An arginine in a surface loop offered a partner three things at once: a positive charge, a long side chain to lie against, and backbone available for hydrogen bonding. It belonged to the target, a LytTr DNA-binding domain-containing protein from Chitinophaga, which was paired with an 80-residue minibinder. All structures and binding effects described here were computed rather than measured, and may be mistaken.

Target sequence: MEQPFLIITKDGSRKVVSPREIVYVTVDANYIKLKLVNNRTIPARYSLTEFKEHLPSQDFIRTHRNYIVSIQHIDSVGRDISVEIDGVKTKEGEITMKNGDVVPLSERRKKDVFACFKQL

Starting binder: HHHHHHHEEEEDELEEEEEERKYRLFVRLLRRYLRRHGLSRRDVLNENVAYRIKPYFINYLGFGRFNVENFIKRYRRALQ

Modelled complex:
């Protein structure tokens, strides 16, 4: 039932991408970059917020204001390590994707990310 | 539907405020580091200096690596 996207790339060409191919999405200057399962990266002419609206909400989550990840492509969530200097938390969490890439997990979003999984 | 819009905006603003506090702390500690090593602000544009700053903040001070990478880039951009 999932409809593929026709995505306008950075240089104006159009590429067909299905949501299941997307490992994560990040911001790069004025563009987003789609990391795909085939290890390709597609720069595209969208904002992260705009693009998120088109993603299946049950399959994708913001882990950071600059990152959206595919839940099914998550390998592990890193240990909760807290480092604080002068009352400021200086370290954020990490998520390892099944392709081996690491993405940030902001403190404010940890609860929502953990809620995506059944805790055993 | 506008409730989702407000929540996401509020979370982004709060996350940005947290990042700004971390950045101000980073800059304060960086200036201390530069003074201790007899370096100026513009020396951060030198790649050898930037290369030494990263492990100091990550390994010695315990900053997150994504924060340090972004903060060095941001600091260097402001010098140019």
């Amino acid at each position: 039932m999932e409809q593929p996207f026709l995505i306008i790339t950075k240089d104006g060409s159009r590429k067909v991408v299905s949501p299941r191919e997307i490992v994560y999405v990040t911001v790069d200057a004025n563009y987003i970059k789609l990391k795909l399962v085939n290890n390709r990266t597609i720069p595209a002419r969208y904002s992260l917020t705009e693009f998120k609206e088109h993603l299946p909400s049950q399959d994708f989550i913001r882990t950071h204001r600059n990152y959206i990840v595919s839940i099914q492509h998550i390998d592990s969530v890193g240990r909760d390590i807290s480092v604080e200097i002068d009352g400021v938390k200086t370290k954020e969490g990490e998520i390892t994707m099944k392709n081996g890439d690491v993405v940030p997990l902001s403190e404010r979003r940890k609860k929502d990310v953990f809620a995506c999984f059944k805790q055993l | 539907h506008h409730h989702h819009h407000h929540h996401e905006e509020e979370e982004d603003e709060l996350e940005e405020e947290e990042e700004e506090r971390k950045y101000r702390l980073f800059v304060r500690l960086l200036r201390r580091y530069l003074r201790r090593h007899g370096l100026s602000r513009r020396d951060v544009l030198n790649e050898n200096v930037a290369y030494r700053i990263k492990p100091y903040f990550i390994n010695y001070l315990g900053f997150g690596r994504f924060n340090v990478e972004n903060f060095i880039k941001r600091y260097r951009r402001a010098l140019q």

That residue, target Arg65, formed a basic patch with Arg62, Arg108 and Arg109, facing acidic side chains on the binder's first helix. Farther along, the same helix covered target Ile85 and Val88, while a binder loop and the fourth helix met the strands bearing target Thr90, Glu94 and Pro104. Each mutant was compared with the reference, the best design so far.

Binder Leu61, in the third helix, only grazed target Val83 and Ile85 and was changed to Gly. The predicted outcome was a large loss of affinity. Glycine stayed near both residues, but binder Phe63 lost its contact with target Ile85. The leucine may have braced the adjoining loop in a way that flexible glycine could not.

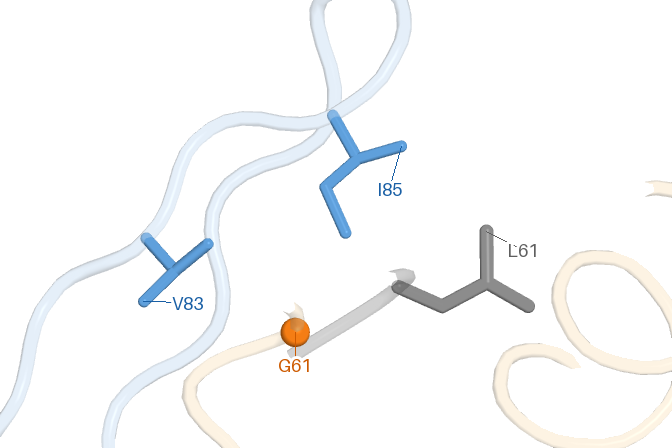
Leu61 to Gly beside target Val83 and Ile85, with the old side chain gray, the new residue orange and target residues blue. Here and below, any dashes link polar atoms that lie close in one sampled model; the discussion ignores those that don't recur across predictions.

Glu15 to Leu was combined with Phe63 to Tyr. On the binder's first helix, Glu15 had hydrogen-bonded to target Ser106 and the Arg65 backbone and paired with Arg109; in the loop, Phe63 had rested on target Ile85 and Thr90. Predicted recognition of the target was far poorer. No reliable bound arrangement emerged, and the two effects could not be separated, although leucine cannot form glutamate's polar bonds.

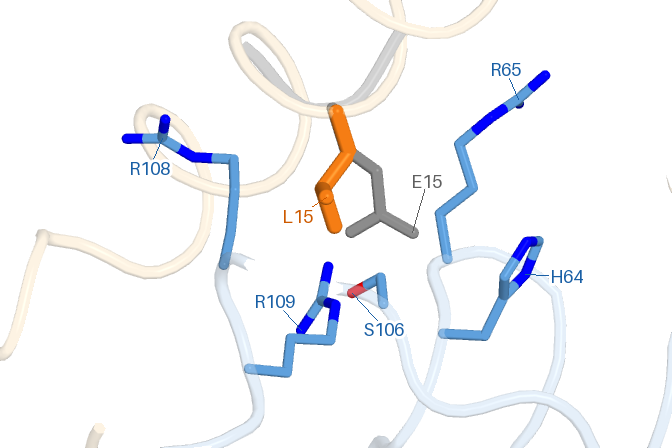
Glu15 to Leu, overlaid on the earlier pose, near target Arg65, Ser106 and Arg109.

Phe63 to Ala removed the ring lying on target Ile85 and Thr90, while Tyr75 to Phe altered a fourth-helix residue with no lasting target contact. Together they were predicted to make a far worse binder. The mutant could not be placed with confidence. Lost loop packing was a plausible cause, but an effect of position 75 on the binder's fold remained possible.

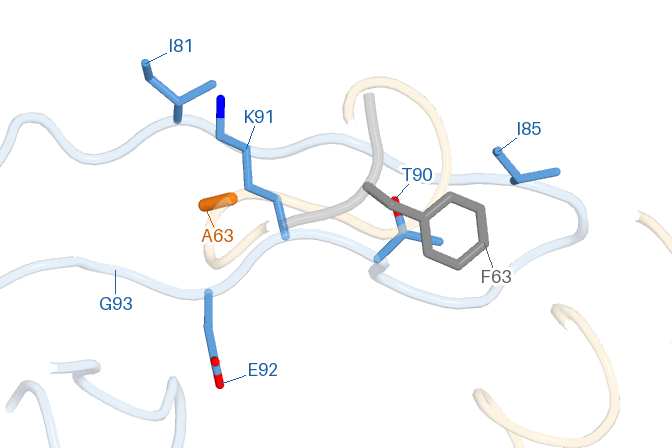
Phe63 to Ala, overlaid on the earlier pose, near target Ile81, Ile85 and Thr90.

Glu15 to Asp shortened by one carbon the acid held among target Arg65, Ser106 and Arg109. Following this mutation, the modelled complex showed severely impaired binding. Aspartate still reached Ser106 and Arg109 and added a salt bridge to Arg108, but lost Arg65. Binder Glu11 also released target Arg108, and binder Phe63 left target Ile85. Charge alone was apparently insufficient without glutamate's reach.

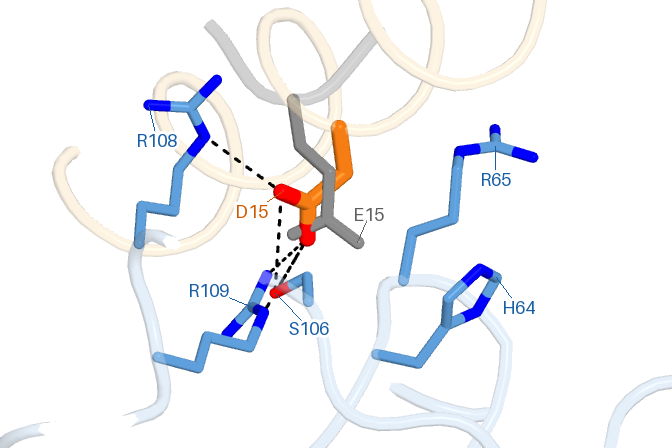
Glu15 to Asp among target Arg65, Ser106, Arg108 and Arg109.

Glu19 to Asp shortened a first-helix acid paired with target Arg65, and Asn67 to Ser replaced a fourth-helix residue bonded to the backbone of target Thr90. Relative to the reference, the predicted binding outcome was a gain. Asp19 kept the salt bridge, while Ser67 hydrogen-bonded to target Glu92, which also gained packing and a backbone hydrogen bond from binder Phe66. This network may explain the improvement, though neither mutation was tested alone. Both were carried forward.

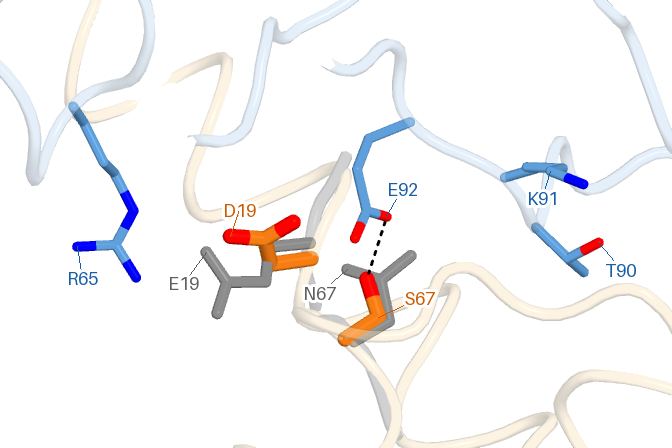
Asn67 to Ser and Glu19 to Asp with target Arg65, Thr90 and Glu92.

The next mutant joined Glu16 to Tyr, at a first-helix position touching target Arg65, with Phe66 to Trp, whose original ring lay against target Glu92, Glu94 and Val102 through Pro104. A loss of affinity was predicted. Tyr16 still touched Arg65, whereas Trp66 bonded to target Tyr67 and gave up Glu92, Glu94 and Val103. Binder Leu25 also lost target Ile85, suggesting that the added bulk shifted the binder.

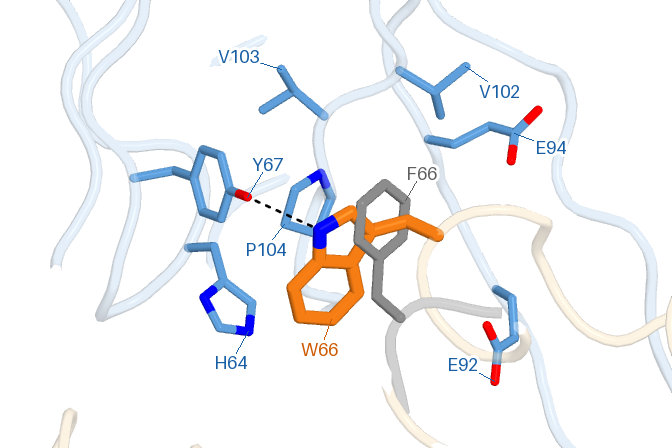
Phe66 to Trp near target Tyr67, Glu92, Val102 and Pro104.

Glu15 to Leu, removing the acid bonded to target Arg65, Ser106 and Arg109, was then paired with Leu25 to Phe, at a first-helix position covering target Ile85 and Val88. In this mutant, computed recognition was much poorer. No dependable pose was found. The failure of both Leu15 mutants pointed toward the missing carboxylate, though each carried a second mutation.

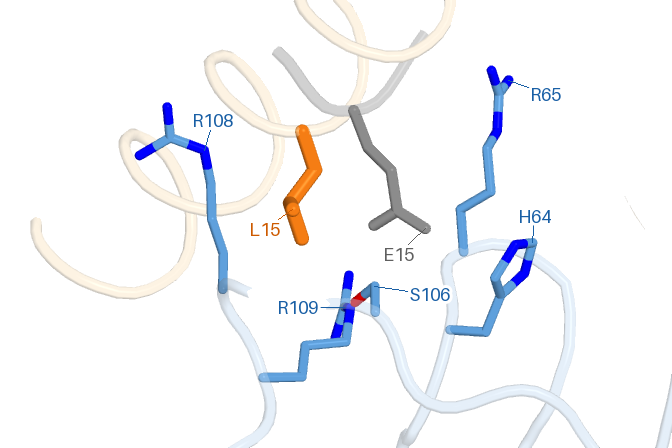
Glu15 to Leu with target His64, Arg65, Ser106 and Arg109.

Leu14 to Glu changed a first-helix residue resting on target Arg108, and Glu15 to Asp shortened its neighbour at target Arg65, Ser106 and Arg109. The pair made for a much worse predicted binder. Yet Asp15 retained those partners, and Glu14 formed a salt bridge with Arg108. Binder Glu18 lost that arginine, however, and binder Glu11 approached target Asp112, so the acids may have been less favorably arranged overall.

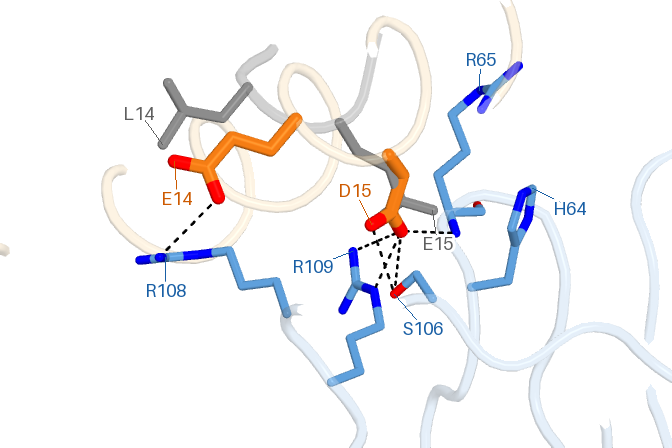
Glu15 to Asp and Leu14 to Glu facing target Arg65, Arg108 and Arg109.

Glu11 to Leu removed a first-helix salt bridge to target Arg108. Afterward, the complex showed essentially unchanged predicted binding, and the reference was kept. Leucine lay against target Arg108 and Arg109. Arginine has a hydrocarbon stem beneath its charged tip, and packing there perhaps compensated for the lost ion pair.

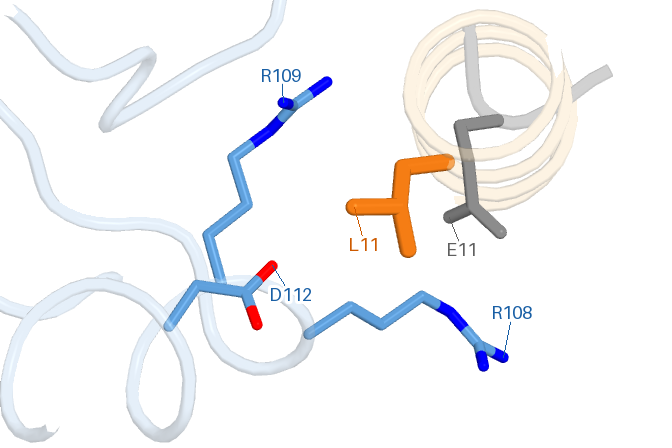
Glu11 to Leu near target Arg108, Arg109 and Asp112.

Lys22 to Tyr replaced a first-helix residue that lay along target Val88, Lys89 and Thr90 and paired with Glu92. Against the reference, the computed result was a gain in binding. Tyrosine packed against Thr90 and Glu92 and hydrogen-bonded to the latter. Binder Glu15 and Asp19 gained contacts with target His64, although the binder loop lost its hold on Thr90. A rigid ring with a polar tip probably seated the helix better, and this mutant became the reference.

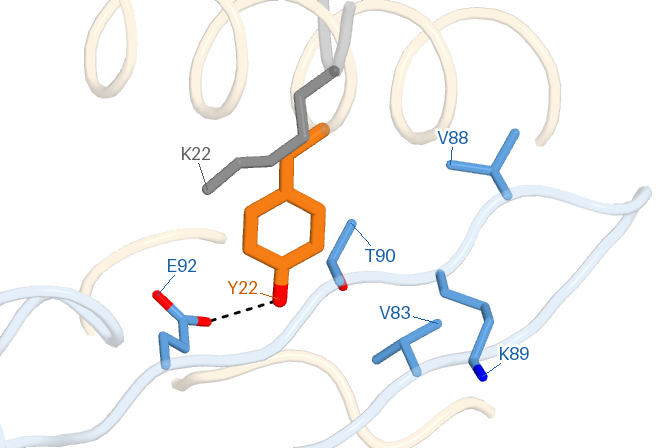
Lys22 to Tyr beside target Val88, Thr90 and Glu92.

Near the binder's amino terminus, His5 to Leu altered a residue that just brushed target Glu53. Predicted recognition was intact but no better, so the mutation was not retained. Leucine found no persistent partner, as might be expected at the edge of an interface.

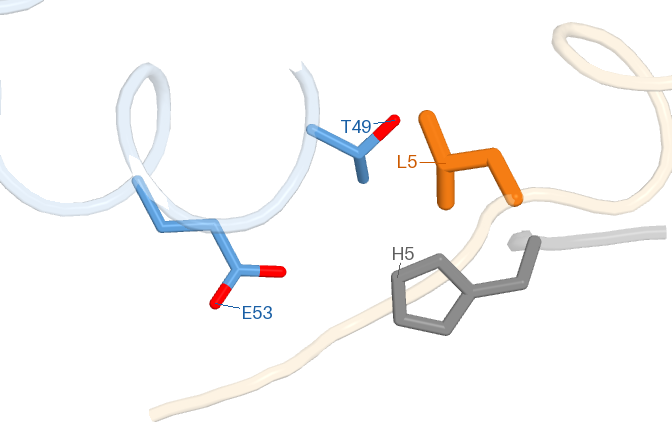
His5 to Leu near target Thr49 and Glu53.

Gly62 to Leu added a side chain where the binder loop skimmed target Ile81, Ser82 and Val83. This was predicted to yield a far worse binder. No convincing bound geometry remained. Leucine may have lacked room, or the loop may have required backbone angles that glycine adopts most easily.

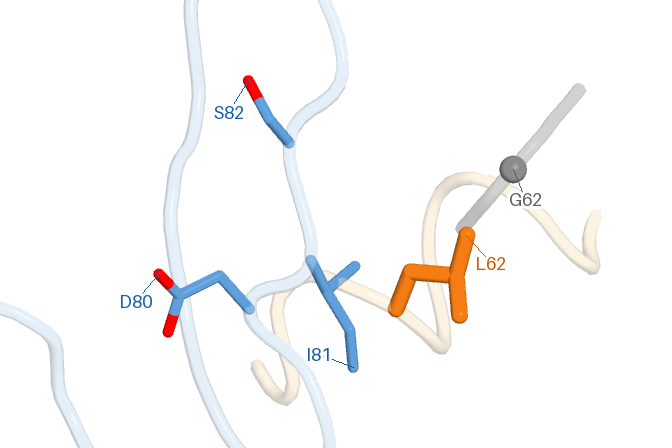
Gly62 to Leu, overlaid on the earlier pose, beside target Asp80, Ile81 and Ser82.

Binder Phe66, now resting on target Tyr67, Val102 and Pro104, was changed to His. The modelled complex bound about as well as before, and Phe was retained. Histidine lost Val102 but kept the other packing and a backbone hydrogen bond to target Glu94, and added a hydrogen bond to Tyr67. A compact polar ring seemed an adequate substitute.

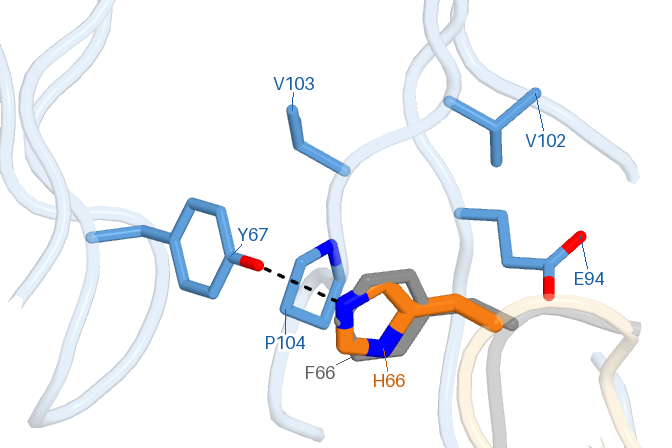
Phe66 to His among target Tyr67, Glu94, Val102 and Pro104.

Phe63 to Tyr was next made alone, at a loop position that now lay against target Val83. The predicted binding outcome was a large loss relative to the reference. Tyrosine touched the same valine, so the contacts did not explain the result. One possibility was the cost of placing a hydroxyl in nonpolar surroundings.

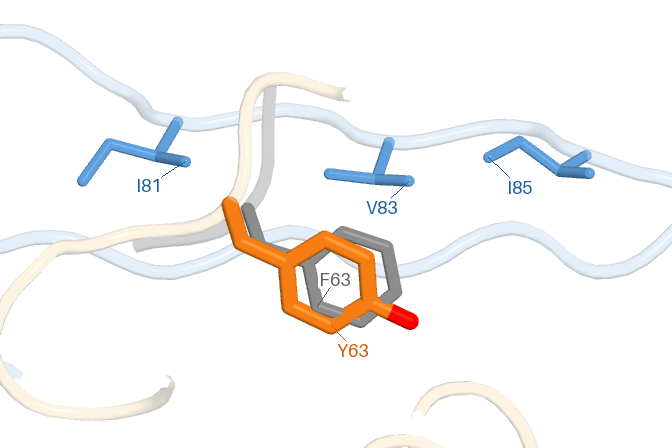
Phe63 to Tyr beside target Ile81, Val83 and Ile85.

Leu14 to Glu was also made alone, replacing the leucine against target Arg108. No appreciable change in affinity was predicted, and the reference stood. Glu14 gained a salt bridge to Arg108 as binder Glu11 lost its own, apparently an even exchange. This suggested that Asp15 had been the main liability when the two mutations were combined.

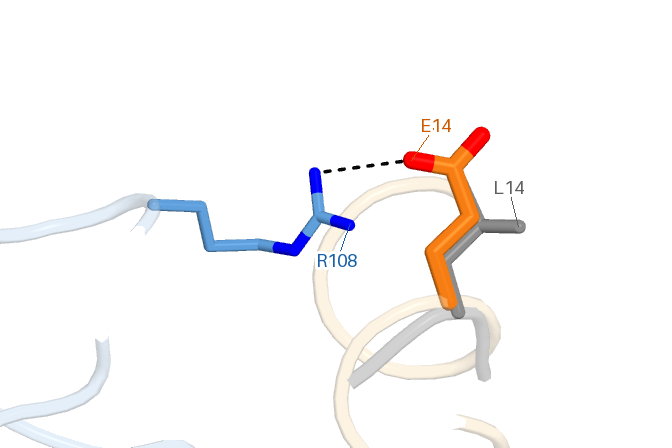
Leu14 to Glu beside target Arg108.

Leu29 to Ile moved the branch point of a first-helix side chain touching target Ile85. It made for a practically unchanged binder in the prediction and was not adopted. Isoleucine preserved the contact, presumably supplying similar nonpolar surface, although binder Phe66 slipped off target Val102.

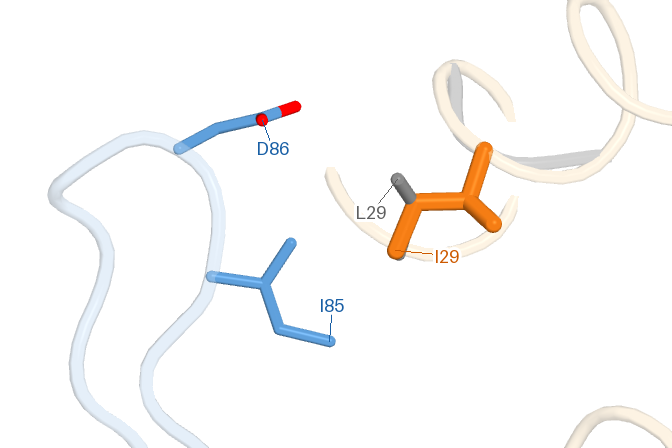
Leu29 to Ile near target Ile85 and Asp86.

Arg21 to Lys, at a first-helix position barely reaching target Val88 and Lys89, accompanied Tyr22 to Met, which removed the ring on target Thr90 and Glu92. Recognition by this mutant was predicted to be poorer. Lys21 remained peripheral, while Met22 touched Val88 and Thr90 but not Glu92, and binder Asp19 lost target His64. Losing the tyrosine hydrogen bond was the likelier cause, though it was not isolated.

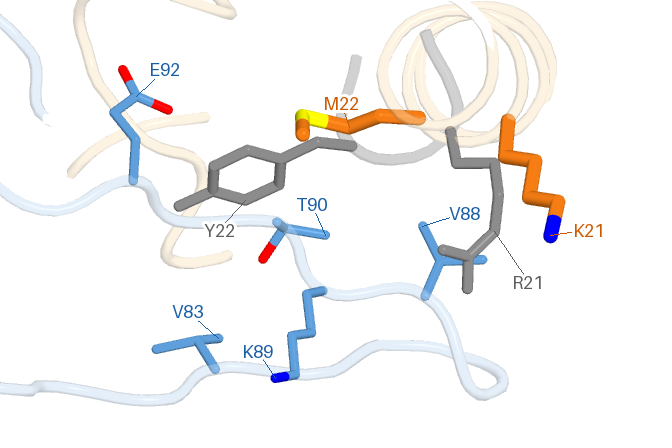
Tyr22 to Met and Arg21 to Lys with target Val88, Lys89, Thr90 and Glu92.

Asp19 to Leu replaced the acid bonded to target His64 and Arg65, while Arg21 to Glu reversed a charge near target Val88 and Lys89. Following these mutations, the complex showed impaired predicted binding. Leu19 merely lay against Arg65, and Glu21 against Val88. Binder Glu16 took up a salt bridge to Arg65, perhaps an incomplete replacement for the two lost bonds, though either mutation could have contributed.

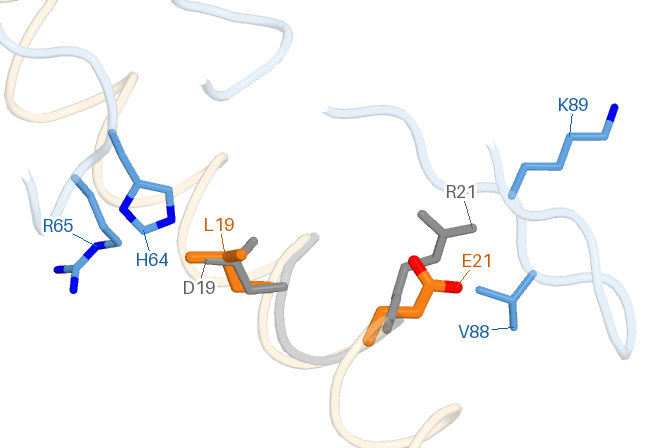
Asp19 to Leu and Arg21 to Glu with target His64, Arg65, Val88 and Lys89.

Leu14 to Val and Leu29 to Trp altered the binder leucines resting on target Arg108 and Ile85, respectively. Compared with the reference, the computed outcome was a large loss of binding. The mutant had no trustworthy pose. Tryptophan may have been too large where Leu and Ile fitted, and valine may have weakened the helix.

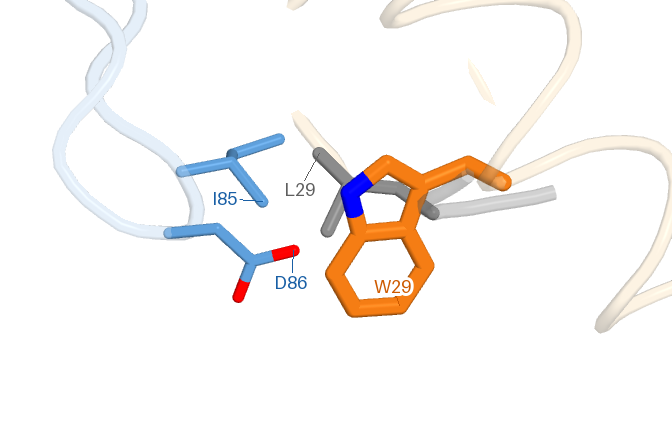
Leu29 to Trp near target Ile85 and Asp86.

The best design overall carried Glu19 to Asp, Lys22 to Tyr and Asn67 to Ser. It was predicted to bind far better than the starting design, through a confidently modelled interface.

Final binder: HHHHHHHEEEEDELEEEEDERYYRLFVRLLRRYLRRHGLSRRDVLNENVAYRIKPYFINYLGFGRFSVENFIKRYRRALQ

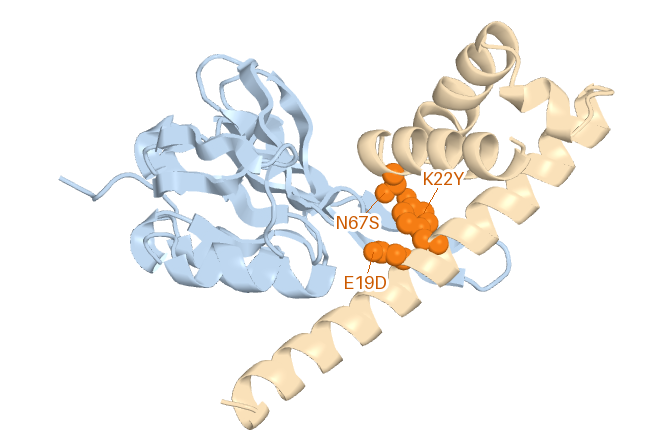
The final complex, with the target pale blue, the binder pale orange and side chains that differ from the start as orange spheres.

For this target, the predictions favored an acidic helix face against the arginines. Binder Glu15 appeared central, reaching target Arg65, Ser106 and Arg109, and every mutant with Asp or Leu there fared far worse. Binder Asp19 linked target His64 and Arg65, while the untested Glu8, Asp12 and Glu18 supplied further salt bridges. Binder positions 11 and 14 each accepted Leu or Glu when changed singly.

Along the target's strands, the predictions favored binder Tyr22 and Ser67 as hydrogen-bonding partners for target Glu92, the serine having been tested only alongside Asp19. They also favored medium-sized aliphatic residues at binder positions 25 and 29 over target Ile85, and a compact ring, Phe or His, at binder position 66. Mutants with bulkier rings at these three positions did worse, though always with a second mutation present. Binder Leu61, Gly62 and Phe63 were best left intact: removing the leucine side chain, enlarging the glycine or adding a hydroxyl to the ring each brought a large predicted loss of affinity.